Nanobody replacements against a bacterial ferredoxin

The target was a bacterial protein annotated as a ferredoxin, possibly one domain of a longer chain.

Target sequence: MVSSSMTSQEIEACIKACLDCHQVCTEMVMHCLKQGGEHVEPSHIQAMLDCAEICQTSAHFMLRRSPLHGRTCEVCAEACERCASECGRFDDERMKACADACRTCARACRDAAPIALAA

The site was largely helical. It took in the N-terminal region around Met6 and Glu10, a charged stretch including Glu78, Glu81 and Arg82, and a C-terminal segment running from Arg107 and Asp111 into nonpolar residues such as Pro114 and Leu117. The binder was a 123-residue nanobody.

Starting design: QVQLQESGGGLVQAGGSLRLSCTASGRIDSESSFGWFRQAPGKDREFVAAIRGSTGRTDNAGSVKGRFTISRDNAKNTVYLQMNSLKPEDTAVYYCAALARDPDNPYRWSVYWGQGTQVTVSS

Computed backbone of the complex, before any changes:
């Protein structure tokens, strides 16, 4: 059950955050490949790819108001938090920006799948 | 481990007011969302009100809109439900819930439940 205007506000914010995060993570895979070294560790690359994929999927579910969007948002929030942690291990400005985008997206996903859905 | 303890329930006459409290202990983040649910005898548990940790925005079920207000005090890790203009149909066990990080997976958040507090509204 998705309430009207208030839940819609959270869903709209989450769609935007997910699309932004999808773009940033996809671009950051290429950035990391160019950097080499620790940037190309499999767990690091996997975190960005997982985040990019679930963010796009979650945005699509929310755009069509799928009744499954709460569950995809839960997975998306977890993937984004993991990705933010991975990106946060690095000091460069692009990695910091990616970590911030992932944190923003995780927060938005938790708000878009509010505690009200737990009933 | 997150634990929630409700208080403030009791017997009240129709038209009266009550304030429920829910105090959280353990690992609670300032971004945790809280909610109130209720379950009347023979019915499913239903959503009452929620407050989002990240923004502070609140939601209320239609049946309590304008009568119930959720609020929180982060310094005390406490959430409140102010219930005004109570009706006999508000009689239920009221449960607090919180969205908090899992102890085994800090990237995942789960809902934790309190034990409930009885509210009885007499006509």
């Amino acid at each position: 059950m998705v309430s009207s205007s208030m839940t819609s506000q959270e869903i709209e914010a989450c769609i935007k955050a997910c699309l932004d995060c999808h773009q940033v993570c996809t671009e950051m895979v290429m950035h990391c490949l160019k950097q080499g070294g620790e940037h190309v560790e499999p767990s690091h690359i996997q975190a960005m790819l997982d985040c990019a994929e679930i963010c796009q999927t979650s945005a699509h579910f929310m755009l069509r108001r799928s009744p499954l969007h709460g569950r995809t948002c839960e997975v998306c929030a977890e993937a984004c938090e993991r990705c933010a942690s991975e990106c946060g291990r690095f000091d460069d400005e692009r990695m910091k920006a990616c970590a911030d985008a992932c944190r923003t997206c995780a927060r938005a996903c938790r708000d878009a799948a509010p505690i009200a859905l737990a009933a | 481990q997150v634990q929630l303890q409700e208080s403030g329930g009791g017997l009240v006459q129709a038209g009266g007011s009550l304030r429920l409290s829910c105090t959280a202990s353990g690992r609670i983040d300032s971004e945790s969302s809280f909610g109130w649910f209720r379950q009347a005898p023979g019915k499913d548990r239903e959503f009452v009100a929620a407050i989002r940790g990240s923004t502070g925005r609140t939601d209320n079920a239609g049946s309590v809109k304008g009568r119930f207000t959720i609020s929180r005090d982060n310094a005390k890790n406490t959430v409140y439900l102010q219930m005004n203009s109570l009706k006999p149909e508000d009689t239920a066990v009221y449960y607090c819930a919180a969205l908090a990080r899992d102890p085994d997976n800090p990237y995942r958040w789960s809902v934790y439940w309190g034990q409930g507090t009885q509210v009885t509204v007499s006509s």

Residues are numbered sequentially along each chain, not by an antibody scheme. All structures and effects described here came from computational prediction, and none was measured. Each trial was made on the best design so far, the incumbent, and compared with it.

Trial 1 put threonine in place of the binder's Ser54, a CDR2 residue that lay against the target's Arg107 and hydrogen bonded to Asp111. Predicted affinity was essentially unchanged, and the starting design remained the incumbent. Threonine kept the Arg107 contact but lost the hydrogen bond, which suggested that this bond contributed little.

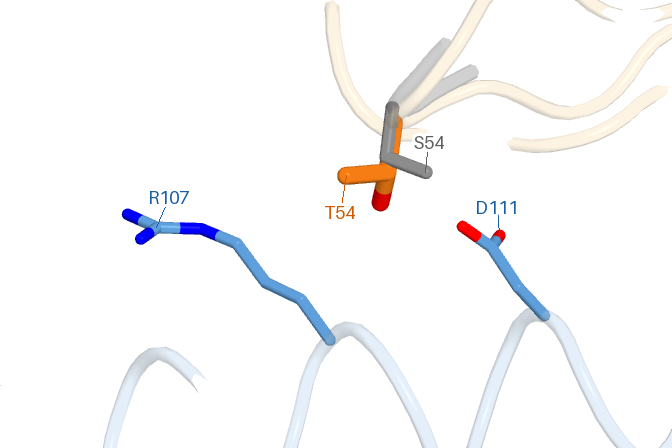
Threonine in place of Ser54 near the target's Arg107 and Asp111, with the old side chain gray, the new one orange and target residues blue. Throughout, dashed lines are the polar contacts of just the one model drawn; the discussion ignores those that don't recur across predictions.

Trial 2 combined methionine in place of Gly35 in CDR1, tyrosine in place of Arg52 in CDR2 and tryptophan in place of Val111 in CDR3. Gly35 had only grazed the target's Ile115, while Val111 had rested on Ile115 and Ala118. Arg52 had formed a salt bridge with Glu10 and a hydrogen bond to the backbone of Asp111. Predicted affinity increased, and all three replacements passed into the new incumbent.

The nanobody shifted on the target. Met35 now met Pro114, Leu117 and Ala118, Tyr52 lay against Glu10, Pro114 and Ile115, and Trp111 covered Ala113, Pro114 and Leu117. The binder's framework residues Phe37 and Trp113 also reached Leu117. Larger hydrophobic side chains probably buried the target's nonpolar C-terminal segment more fully, though this trial could not divide the credit among them.

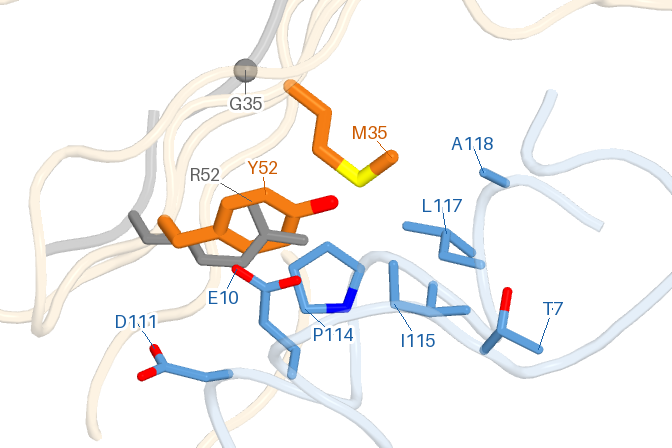
Tyrosine in place of Arg52 and methionine in place of Gly35, with target residues including Glu10, Pro114, Ile115, Leu117 and Ala118.

Trial 3 introduced valine in place of Glu31 in CDR1, with phenylalanine in place of Leu99 and arginine in place of Tyr107 in CDR3. Glu31 had formed salt bridges with the target's Arg107 and Arg110, and Leu99 had touched Arg110. The binder's Tyr107 had lain across Glu81, Arg82 and Ser85, hydrogen bonding to the serine. The variant scored far below the incumbent and was dropped.

Val31 made no stable contact, whereas Phe99 reached Glu74, Arg110 and Ala113. The new arginine kept much of the tyrosine's footprint, including the hydrogen bond. Losing the salt bridges or exchanging a rigid ring for a flexible cation beside Arg82 might have mattered, but the effects could not be separated.

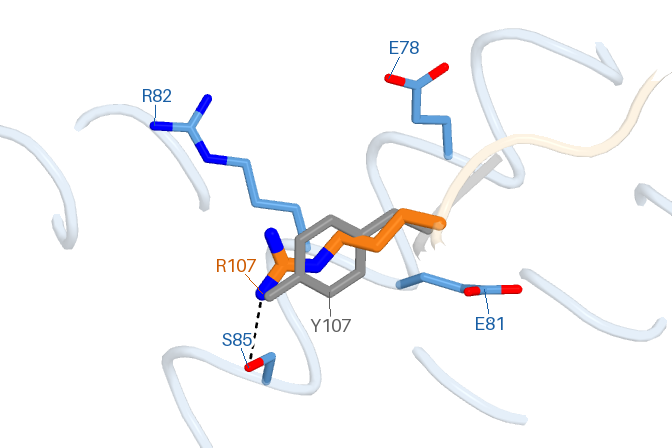
Arginine in place of Tyr107, with the target's Glu78, Glu81, Arg82 and Ser85.

Trial 4 placed glycine alone in place of Tyr107, the binder residue spanning the target's Glu81, Arg82 and Ser85. This was predicted to be severely damaging, so tyrosine stayed. Glycine only brushed Glu78 and Glu81, and the binder's nearby Asn105 lost its hydrogen bond to Glu78. The ring probably supplied important packing against this helix, and glycine may also have loosened the CDR3 loop.

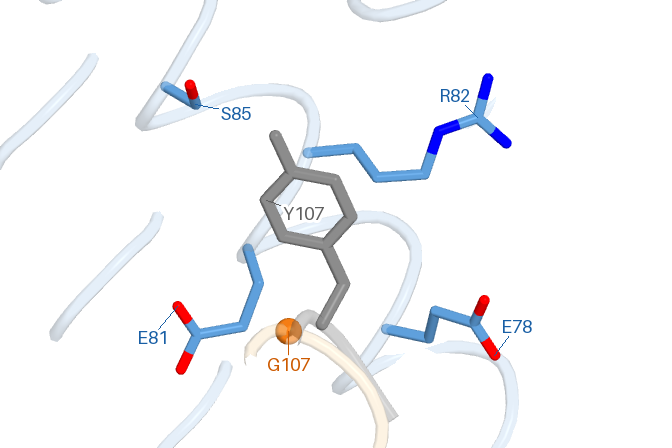
Glycine in place of Tyr107, with the target's Glu78, Glu81, Arg82 and Ser85.

Trial 5 put arginine in place of Tyr52, which had been touching the target's Glu10, Pro114 and Ile115. The return to the original residue was predicted to be advantageous, and this design, still carrying Met35 and Trp111, became the incumbent.

Arg52 recovered its salt bridge with Glu10 and its hydrogen bond to the Asp111 backbone. The binder's Phe47 and Asp59 gained contact with Met6, and Arg57 moved its hydrogen bond from Gln9 to Thr7. A long cation appeared to suit the space between two acidic residues better than an aromatic ring. The gain in trial 2 had therefore probably come despite the tyrosine.

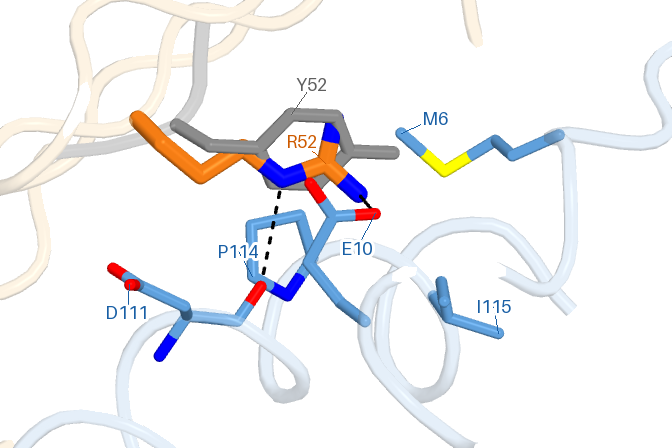
Arginine in place of Tyr52, with the target's Met6, Glu10, Asp111, Pro114 and Ile115.

Trial 6 used leucine in place of Ser54, asparagine in place of Asp59 and asparagine in place of Tyr107. Ser54 had contacted the target's Arg107 and Asp111, Asp59 in CDR2 had touched Met6 while sitting near the like charge of Glu10, and Tyr107 had covered Glu81, Arg82 and Ser85. Predicted affinity decreased sharply, and the incumbent stood. No reliable binding arrangement emerged, so there were no new contacts to interpret. Loss of the tyrosine ring was a plausible contributor given trial 4, but the other replacements could also have hurt.

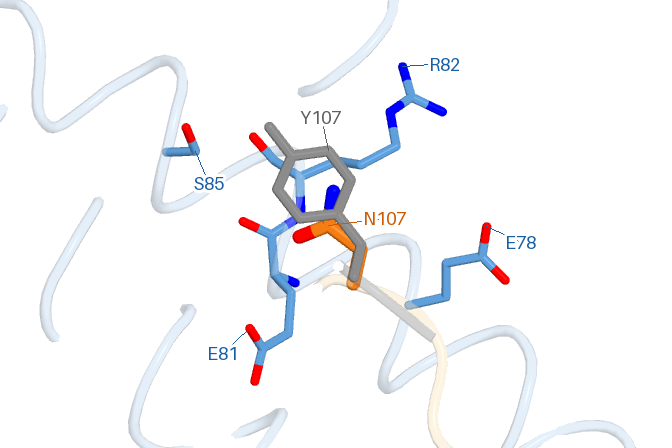
Asparagine in place of Tyr107, overlaid on the earlier design's pose, with the target's Glu78, Glu81, Arg82 and Ser85.

Trial 7 tested lysine in place of Arg108, a CDR3 residue resting on the target's Glu78. The replacement was predicted to be tolerated, without an advantage, and was not kept. Lysine scarcely reached Glu78, while the backbone of the binder's Asn60 and Gly62 gained hydrogen bonds to the target's Ser5. With the positive charge preserved, close packing at position 108 seemed dispensable.

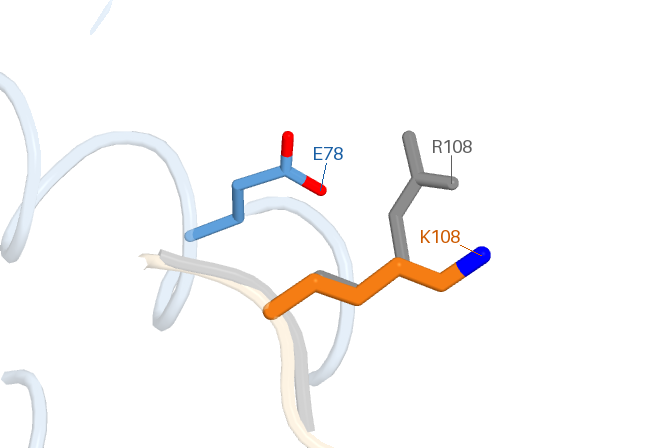
Lysine in place of Arg108, with the target's Glu78.

Trial 8 put isoleucine in place of Glu31, the salt-bridge partner of the target's Arg107 and Arg110. The variant scored level with the incumbent, which was retained. Isoleucine had no persistent target contact, and the binder's Arg101 and Asn105 lost their polar links to Glu81 and Glu78, while Ser33 gained contact with Pro114. The Glu31 salt bridges apparently added little, perhaps because water competes well for exposed charges. This made their loss a less likely explanation for trial 3.

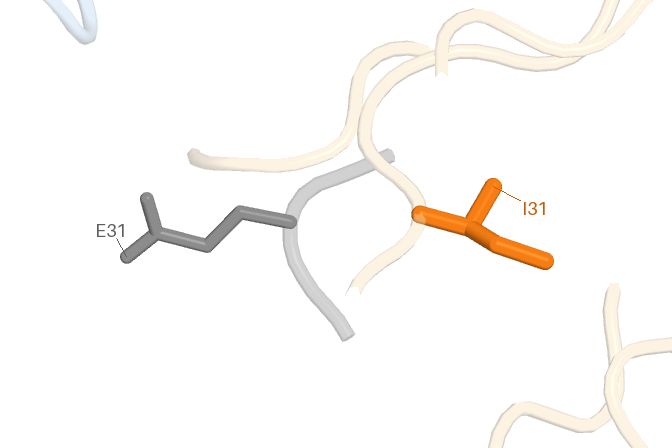
Isoleucine in place of Glu31, with the old binder overlaid on the new pose and no target residue near enough to draw.

Trial 9 brought together glycine in place of Thr55 and serine in place of Arg57, both in CDR2, and threonine in place of Trp111. Thr55 had only skimmed the target's Asp111. Arg57 had engaged Thr7 and Gln9 and formed a salt bridge with Glu10, and Trp111 had covered Ala113, Pro114 and Leu117. The combination was predicted to be highly damaging and was set aside. The model could not place this binder with confidence. Removing a charge pair and a large hydrophobic surface together could account for that, though neither loss was tested alone.

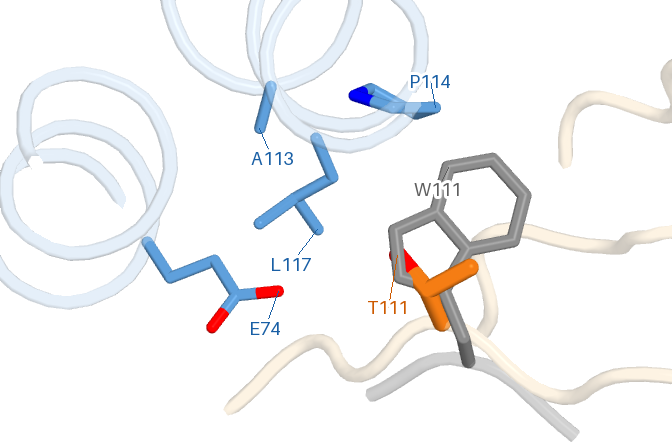
Threonine in place of Trp111, with the target's Glu74, Ala113, Pro114 and Leu117.

Trial 10 combined glycine in place of Ser33 in CDR1, methionine in place of Arg52 and arginine in place of Tyr107. Ser33 had been in marginal contact with the target's Arg110, Asp111 and Pro114. Arg52 had linked Glu10 and Asp111, and Tyr107 had lain on Glu81, Arg82 and Ser85. The design scored well below the incumbent, by a large margin, and went no further. Its position on the target was uncertain. Methionine cannot reproduce arginine's salt bridge, and the tyrosine ring was gone as well, so two features favored in single replacements had been removed at once.

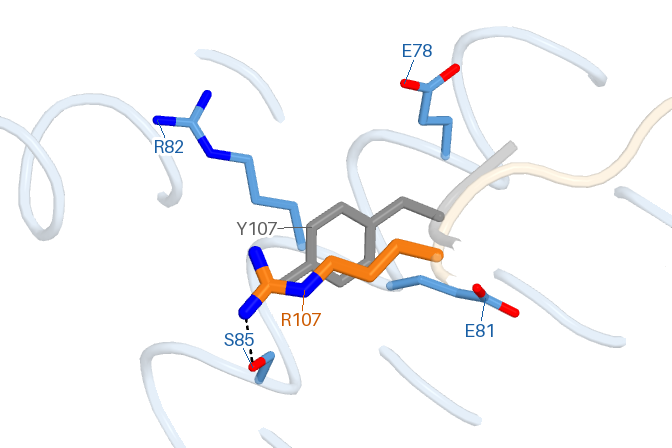
Arginine in place of Tyr107, shown with the target's Glu78, Glu81, Arg82 and Ser85.

Trial 11 had aspartate in place of Glu31, tyrosine in place of Arg101 and arginine in place of Tyr107. Glu31 had paired with the target's Arg107 and Arg110, Arg101 in CDR3 had paired with Glu81, and Tyr107 had packed on that glutamate, Arg82 and Ser85. A steep decrease in predicted affinity left the incumbent in place. No dependable pose was obtained. Since position 31 had accepted isoleucine, the CDR3 replacements were the likelier cause, as both disturbed contacts with Glu81.

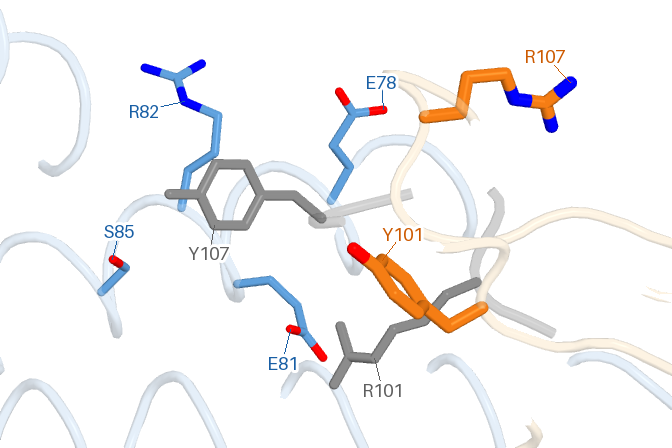
Arginine in place of Tyr107 and tyrosine in place of Arg101, overlaid on the earlier design's pose, with the target's Glu78, Glu81, Arg82 and Ser85.

Trial 12 put glutamate in place of Arg108, which had been lying against the target's Glu78. Predicted affinity decreased greatly, and arginine was kept. The prediction gave no trustworthy arrangement of the complex. Read alongside the tolerated lysine, the result pointed to charge, since a carboxylate here would probably be repelled by Glu78 and the nearby Glu81.

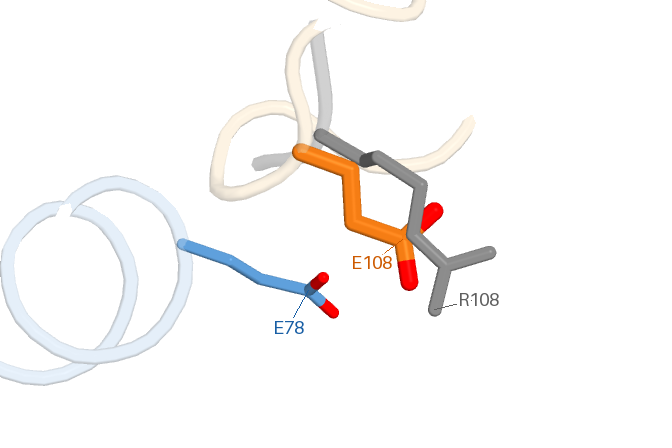
Glutamate in place of Arg108, overlaid on the earlier design's pose, with the target's Glu78.

Trial 13 tried serine in place of Met35, whose side chain had reached the target's Pro114, Leu117 and Ala118. This variant scored below the incumbent and was not adopted. Serine retained only a glancing contact with Pro114, and new contact between the binder's Ala50 and that proline evidently did not compensate. A small polar residue probably left the nonpolar patch underfilled, which supported a contribution from Met35 itself.

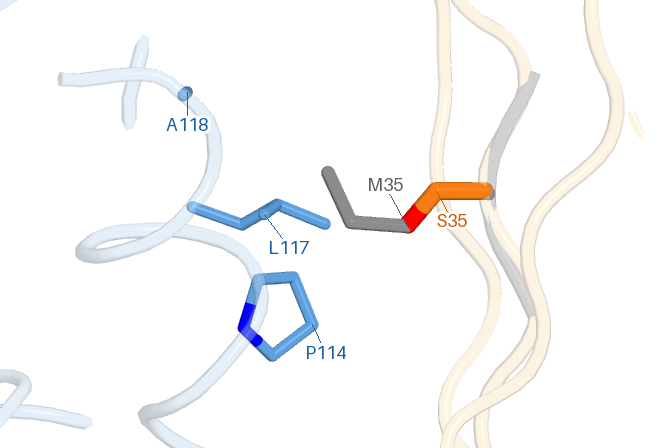
Serine in place of Met35, with the target's Pro114, Leu117 and Ala118.

Trial 14 placed arginine in place of Thr55, which had made only slight contact with the target's Asp111. The replacement was predicted to be damaging, and threonine remained. Despite the nearby acid, Arg55 found no stable partner, and the binder's Arg57 switched its hydrogen bond from Thr7 to Gln9. These contacts did not clearly explain the decrease.

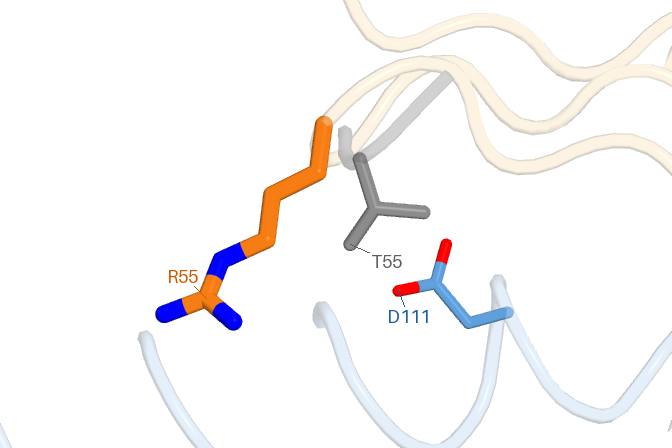
Arginine in place of Thr55, with the target's Asp111.

Trial 15 combined glycine in place of Ala50 in CDR2, glycine in place of Ser54 and tyrosine in place of Arg101. Ala50 had lightly touched the target's Met6 and Pro114, Ser54 had contacted Arg107 and Asp111, and Arg101 had formed a salt bridge with Glu81. The variant scored far below the incumbent and was discarded.

Gly50 had no lasting contact, and Gly54 hardly met Arg107. Tyr101 hydrogen bonded to Glu81 and Arg110, and the binder's Trp109 gained packing on Glu74, Ala77 and Ala113. However, Arg52 no longer packed against Asp111, and Arg57 lost its bond to Thr7. The glycines may have loosened CDR2 by more than the CDR3 contacts could offset, although no replacement was isolated.

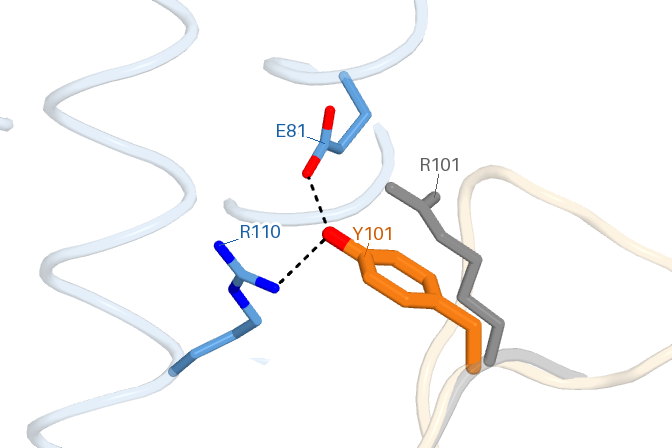
Tyrosine in place of Arg101, with the target's Glu81 and Arg110.

The best design overall was the incumbent from trial 5. It differed from the start only by methionine in place of Gly35 and tryptophan in place of Val111. Its predicted affinity was far higher than that of the starting design, and its interface was modelled with confidence.

Final design: QVQLQESGGGLVQAGGSLRLSCTASGRIDSESSFMWFRQAPGKDREFVAAIRGSTGRTDNAGSVKGRFTISRDNAKNTVYLQMNSLKPEDTAVYYCAALARDPDNPYRWSWYWGQGTQVTVSS

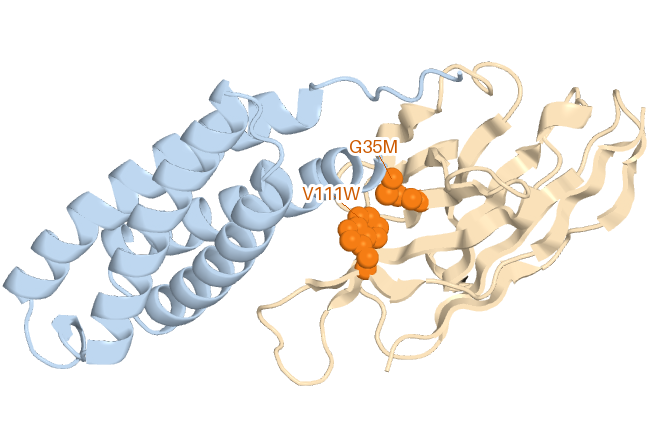
The whole final complex, with the target pale blue, the binder pale orange and the side chains that differ from the start as orange spheres.

The predictions favored a binder that covered the target's Pro114, Leu117 and Ala118 with large hydrophobic side chains. Methionine at binder position 35 had direct support, while Trp111, packed on the same segment alongside Phe37 and Trp113, was never tested alone. They also favored arginine at 52 between the target's Glu10 and Asp111, tyrosine at 107 across Glu81, Arg82 and Ser85, and a positive residue at 108 near Glu78. Position 31 tolerated isoleucine and position 54 threonine, so not every modelled salt bridge or hydrogen bond was needed. The predictions argued against a small polar residue at 35, arginine at 55, an acid at 108 and removal of Tyr107, which was absent only from designs that scored far below their incumbent.